# Editing an antibody Fv against a bacterial cupin

The starting design was an antibody Fv that sat mainly against the loops and a short helical stretch of its target, a bacterial cupin.

Target: MGRTHQPGQSEFKATLPENIDWKPFPAFPSSVRLAVVVGQPAEAAPYVIRVKVPSGVKLMPHSHPEDRVYTVISGIFYIGLGDQFDGGKLQAYPPGSVIVLPGDTSHFHWAKSGEYVTQVTAIGPLGLEYLDPNDDPRNRGDHRGDRD

Starting design: VH: EVQLQQSGPELVQPGASVKISCKTSGYFVQFLFIHWVKQSHGKSLEWIGGILMYNGKTSYKQSFKDKATLTVDKSSSTAYMELNSLTSEDSAVYYCATYGFAYWGQGTLVTVSA VL: DILLTQSPAILSVSPGERVSFSCRASQSIDYYLHWFQQRINGSPRLLIEYADILVSGIPSRFSGSGSGTDFTLTINSVESEDIADYYCQQVKKLPTTFGSGTKLEIK

This is the structural model for those sequences.
């Protein structure tokens, strides 16, 4: 009877930076890249992802149901708390910073000092809901009724 | 790369129902929002509604709310649209699309014969 | 619903010519406008998102401009493969709506 491991953690595995598999993510602007490093974010199990946000890109106010831990890999990570985008509320975090973001906390980002890359460690399922449906790249249709 | 594969053409009688499928493949398919779009013969596109793959939450254009029913099968990463009480005005090509209309299925021709 | 008016309905041009497609919204949609190409028997193909952002993989001869109510799609040197219908779509306000299209013909 062997030990039960979390999904994606049953074997020794290393992913070198050059082998990170960057792809567009439906819930982000088309220029943003997301890579799954460990696990399956859609499952109720541990996951590790990386998010690359190009210079100047904003991620409008949104929340996640799951608790998240961010590690800044490169660039300056800006995050602000609240339901409305407000550049004056952004706090800047350099590479190596670790940020705990509790689930259901409304927040926003802006790559105002160039491209940044973060790593997110969390327990899935990954969820993402925008406060204003019109800010949701997925919803180029009729999700706005929730905010009227 | 994300791909959308739709079910084949349908020839149906007035008053019947039809169910069209849109099978998704590629990365992040569980996080997709699947739009459905109608294109009547040689005319413009009309948005019907859409559905989130992972939880089945739907959004409908008001004029289609009693005509179309959107569902998903998460395990097969497939979205469905059922059209009820078909009339000749429902004859059209129906598309699914995702990633903010960046990827489109090949379309499904529905013909309602008198 | 926001009405999108495309003009003209048909453009007929020679290969290598510059062509522009017009889309006018019934109210301001800021920059929330997309452009699509649809070849005969084909699916719509997204060319330009958010008025002026060229989609990855689309030839650089395509460009978009405008904001508010008046938008333009431009092909700076038309090629025979560009024969298609062209549609604009607004994504500012529910329900999302499409223009009636402009047909591009090559002489």

All structures and outcomes here were computed and would need confirming by experiment. Residues are numbered sequentially along each chain.

Heavy-chain Phe28, Phe31 and Tyr99 gathered around a nonpolar target loop, Pro24–Phe25–Pro26. At the helical stretch, heavy-chain Phe33, His35 and Leu52 met target Arg138, while light-chain His34, Tyr50 and Val91 surrounded target Arg140. Each round was built on, and compared with, the best design so far, called the working design.

1. Heavy-chain F31I was paired with light-chain V91Y. Phe31, in CDR-H1, had touched target Phe25, Pro26, Pro41, Ala42 and Leu126, and Val91, in CDR-L3, had rested on target Arg140. The pair was computed to be neutral and was not kept. The pose shifted: Ile31 held on to target Phe25 and Pro26 but traded its other contacts for Gly127 and a backbone hydrogen bond to Arg138, while Tyr91 stayed on Arg140. Gains and losses may have cancelled.

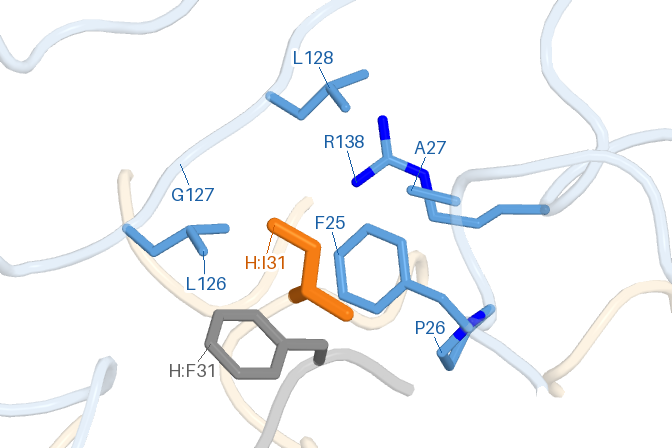
Heavy-chain F31I, with the old side chain gray, the new one orange and target residues, including Phe25, Pro26, Leu126 and Arg138, blue. The close-ups each come from a single predicted structure, whose polar contacts are dashed; the text goes by what most predictions agree on, which may be fewer bonds.

2. Light-chain T96L replaced a CDR-L3 threonine that had no lasting contact with the target. It was computed to be unfavorable and was dropped. Leu96 reached target Arg140, so an added contact was not enough. A larger, nonpolar side chain may have crowded the arginine or its polar partners.

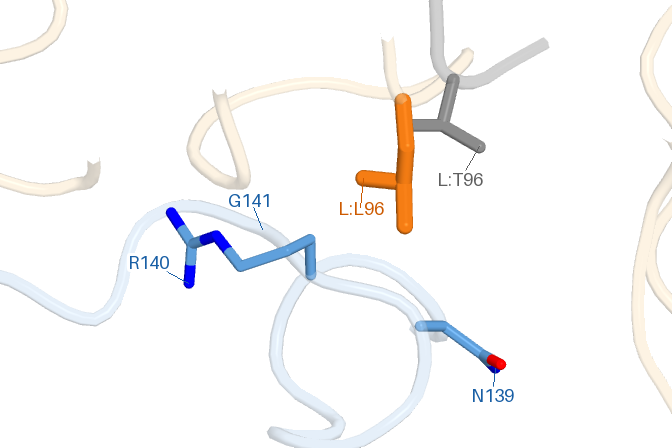
Light-chain T96L beside target Asn139, Arg140 and Gly141.

3. Heavy-chain Y99D came with light-chain V91A. Tyr99, in CDR-H3, had lain against target Pro24 and Pro26 and hydrogen-bonded to the Pro24 backbone, and Val91 had touched target Arg140. This round was computed to be strongly unfavorable and was discarded. The binder could no longer be placed reliably. Burying a charge against prolines and trimming the support under Arg140 could both have been costly, but their effects could not be separated.

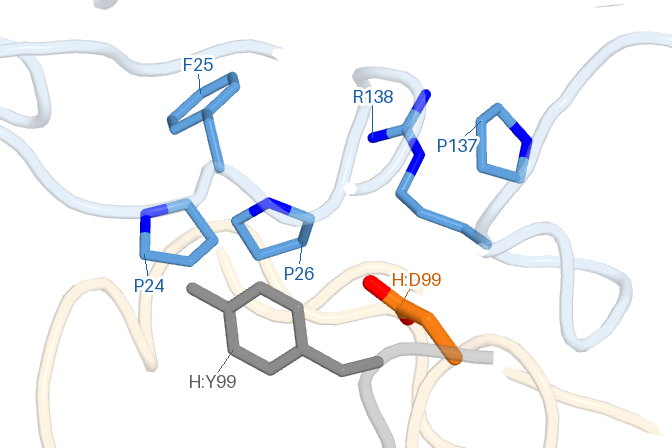
Heavy-chain Y99D with target Pro24, Phe25, Pro26 and Arg138.

4. Heavy-chain L32A shortened a CDR-H1 residue resting on target Pro26, and light-chain I53S changed a CDR-L2 residue with no stable target contact. Computed to be favorable, the pair entered the working design. Ala32 still touched Pro26 and Ser53 found no steady partner, but light-chain Tyr50 gained contact with target Gly141 and a hydrogen bond to the Arg140 backbone. Less bulk may have let the Fv settle closer, though neither edit could be credited alone.

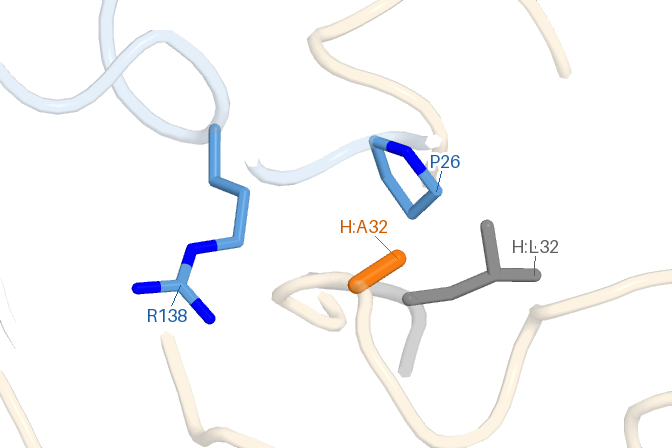
Heavy-chain L32A near target Pro26 and Arg138.

5. Heavy-chain Y99V removed the ring that now lay on target Pro26. The edit was computed to be strongly unfavorable, so tyrosine stayed. Val99 made no persistent contact, and light-chain Tyr50 lost its bond to the target Arg140 backbone. Valine was probably too short to reach the proline loop.

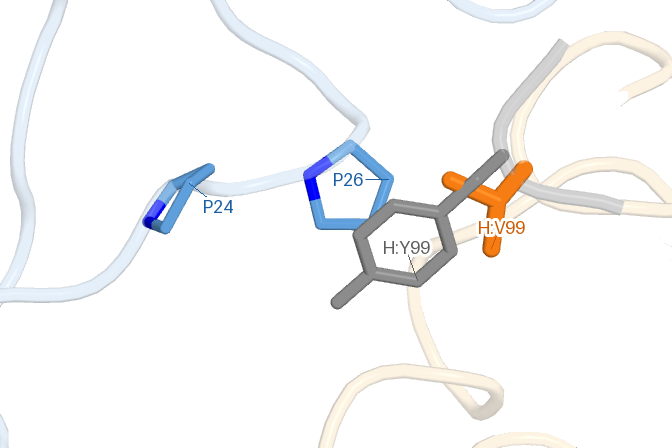
Heavy-chain Y99V with target Pro24 and Pro26.

6. Heavy-chain Y99W exchanged the same tyrosine, on target Pro26, for a larger aromatic. This was computed to be favorable and was carried forward. Trp99 spanned target Pro24, Phe25 and Pro26. Elsewhere, light-chain Glu49 reached target His143, and heavy-chain Phe28 let go of target Pro24. Prolines stack well on aromatic faces, so the broad indole likely covered a surface that valine and aspartate could not.

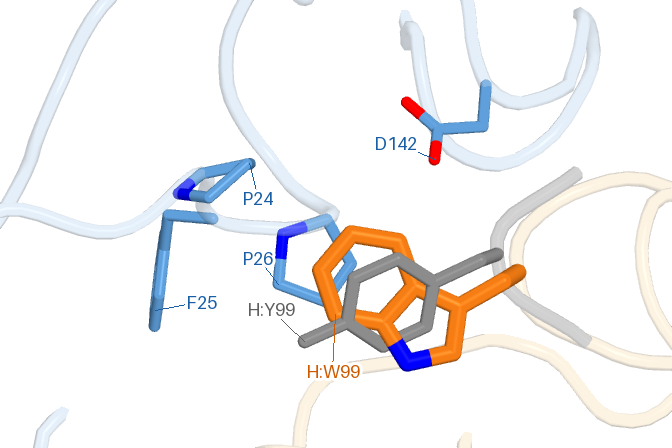
Heavy-chain Y99W with target Pro24, Phe25, Pro26 and Asp142.

7. Heavy-chain F33I replaced a CDR-H1 ring that had touched target Arg138 and Asn139. It was computed to be favorable and joined the working design. Ile33 kept only the Arg138 contact, while heavy-chain Phe28 regained target Pro24. A more compact side chain may have supported the arginine while letting the rest of the loop seat better.

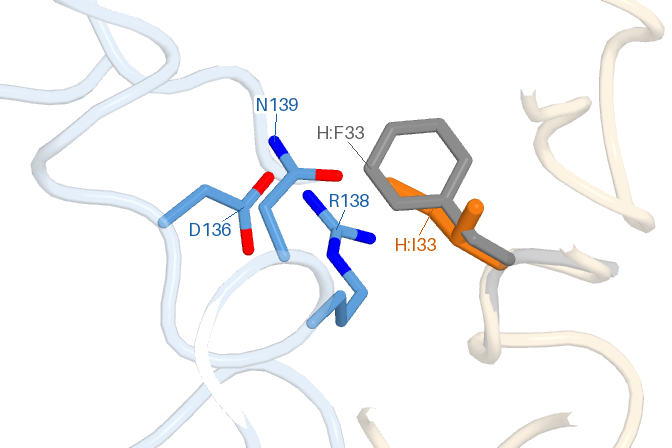
Heavy-chain F33I beside target Asp136, Arg138 and Asn139.

8. Heavy-chain A102L enlarged a CDR-H3 residue that had no regular contact with the target. The computed effect was negligible, and alanine was retained. Leu102 also went without a partner, which probably explained the result, although light-chain Tyr50 lost a hydrogen bond to the backbone of target Asp142.

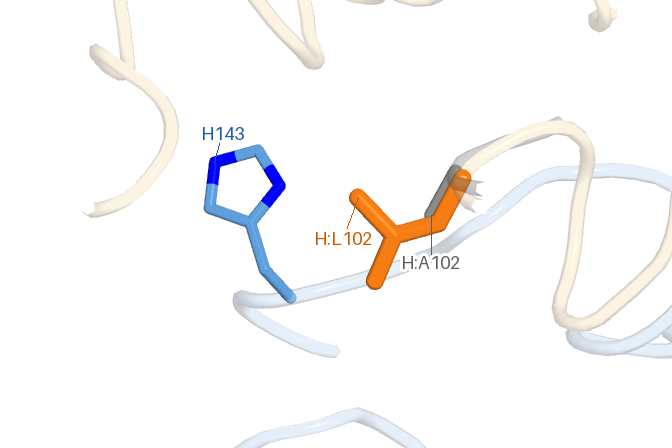
Heavy-chain A102L with target His143.

9. Heavy-chain Y27S/I33V was combined with light-chain L94P. In CDR-H1, Tyr27 had covered target Lys23 and Pro24, and Ile33 had touched Arg138. Leu94, in CDR-L3, had leaned on target Asn139 and made a backbone hydrogen bond to Asn134. The set was computed to be strongly unfavorable and was not kept. Ser27 hydrogen-bonded to Lys23 and Val33 still met Arg138, but Pro94 only grazed Asn134. Heavy-chain Phe31 also lost its backbone bond to target Arg138, and heavy-chain His35 its contact with Asn139. Lost aromatic packing and proline's lack of a backbone NH were plausible causes, but no edit was tested alone.

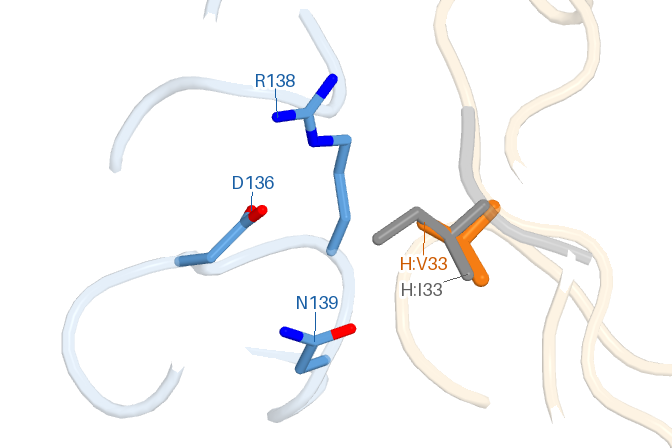
Heavy-chain I33V beside target Asp136, Arg138 and Asn139.

10. Light-chain V55L altered a CDR-L2 residue lying clear of the target. It was computed to be neutral, leaving the working design unchanged. Leu55 was also out of reach, so this conservative swap probably had little to act on.

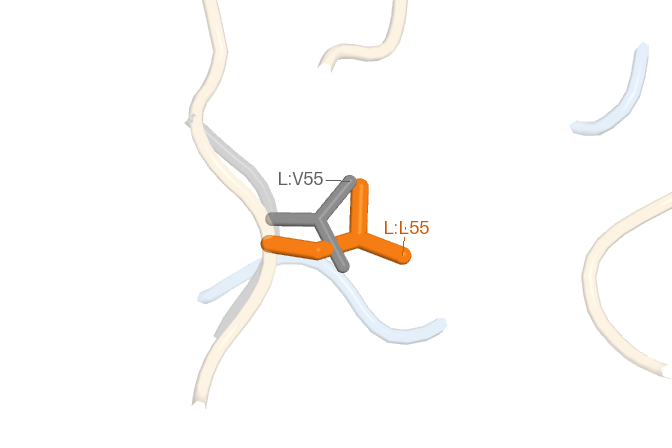
Light-chain V55L, with no target residue near enough to be drawn.

11. Heavy-chain Q30E put a charge on the CDR-H1 residue touching target Ala42. The computed outcome was essentially unchanged, and glutamine stayed. Glu30 made the same contact, presumably because it had a similar shape and alanine offered no charge to pair with.

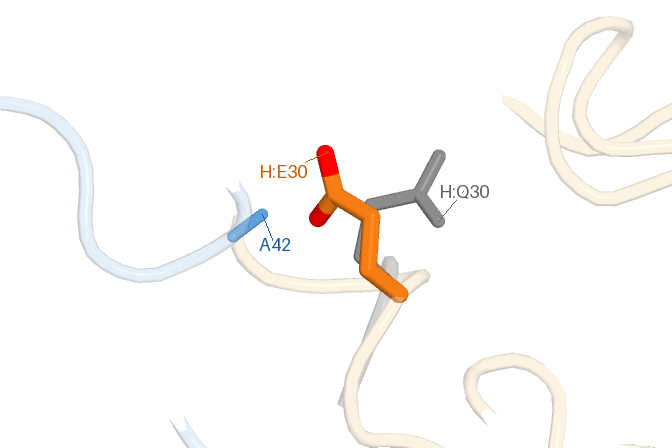
Heavy-chain Q30E next to target Ala42.

12. Heavy-chain Y54G was made with light-chain Y32P/S53I, which restored the original Ile53. Tyr54, in CDR-H2, had touched target Gly127 and hydrogen-bonded to the Leu128 backbone. Tyr32, in CDR-L1, had lain against target Arg140 and hydrogen-bonded to it, and Ser53 had brushed target Arg147. Together they were computed to be favorable, and all were carried forward. Gly54 had no lasting contact, Pro32 only skimmed Arg140, and Ile53 lightly touched Arg144 and Arg147. Light-chain Tyr50 gained a hydrogen bond to Arg140, but light-chain His34 lost its bond to that residue's backbone, and heavy-chain Leu52 and Asn55 lost their links to target Arg138 and Glu129, respectively. These changes, mostly losses, did not explain the gain.

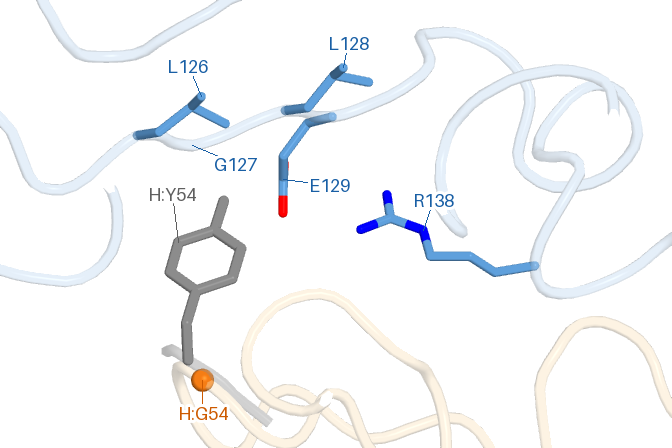
Heavy-chain Y54G with target Gly127, Leu128, Glu129 and Arg138.

13. Light-chain Y31D replaced a CDR-L1 ring resting on target Arg147. The edit was computed to make little difference and was set aside. Asp31 formed a salt bridge with target Arg144, and light-chain His34 and Glu49 gained bonds to the target backbone. However, light-chain Asp52 lost its salt bridge with Arg147, so the binder seemed to have exchanged one arginine for another.

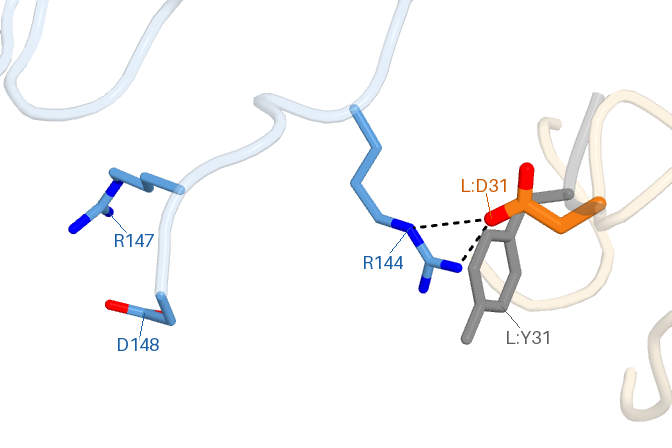
Light-chain Y31D near target Arg144, Arg147 and Asp148.

14. Light-chain V91Q put a polar side chain where valine had touched target Arg140. It was computed to be unfavorable, and valine remained. Gln91 kept that contact and hydrogen-bonded to the backbone of target Gly141, while light-chain Tyr50 gave up its Arg140 bond and Arg147 contact for target Asp142. That rearrangement, or the burial of an amide, may have cost more than the new bonds returned.

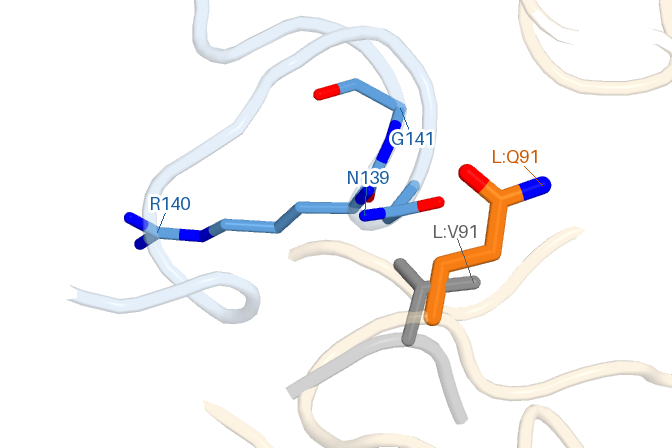
Light-chain V91Q beside target Asn139, Arg140 and Gly141.

The working design from round 12 was the best overall. It carried heavy-chain L32A/F33I/Y54G/Y99W and light-chain Y32P, and was computed to be far more favorable than the start, with a confidently predicted interface.

Final design: VH: EVQLQQSGPELVQPGASVKISCKTSGYFVQFAIIHWVKQSHGKSLEWIGGILMGNGKTSYKQSFKDKATLTVDKSSSTAYMELNSLTSEDSAVYYCATWGFAYWGQGTLVTVSA VL: DILLTQSPAILSVSPGERVSFSCRASQSIDYPLHWFQQRINGSPRLLIEYADILVSGIPSRFSGSGSGTDFTLTINSVESEDIADYYCQQVKKLPTTFGSGTKLEIK

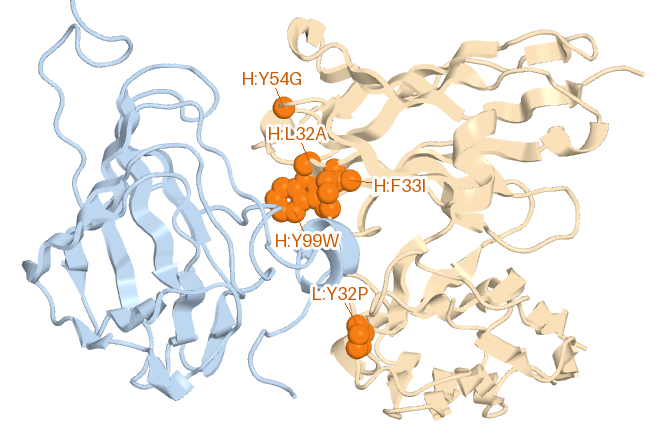
The final complex, with the target pale blue, the binder pale orange and side chains that differ from the start as orange spheres.

Against this target, the predictions favored aromatic cover for the Pro24–Phe25–Pro26 loop and its surroundings, supplied by heavy-chain Tyr27, Phe28, Phe31 and, most clearly, Trp99. Compact nonpolar residues suited the neighboring heavy-chain positions: isoleucine at 33 against target Arg138 and, on the evidence of a paired edit, alanine at 32. The helical stretch was held by hydrogen bonds from heavy-chain Phe31 and His35 to target Arg138, light-chain Leu94 to target Asn134, and light-chain Tyr50 to target Arg140, which also rested on light-chain Val91. Salt bridges joined heavy-chain Lys57 to target Glu129 and light-chain Asp52 to target Arg147, though added acidic residues brought no predicted gain. The predictions argued against a short side chain at heavy-chain 99, glutamine at light-chain 91, leucine at light-chain 96, and shrinking heavy-chain 27 and 33 together with a proline at light-chain 94.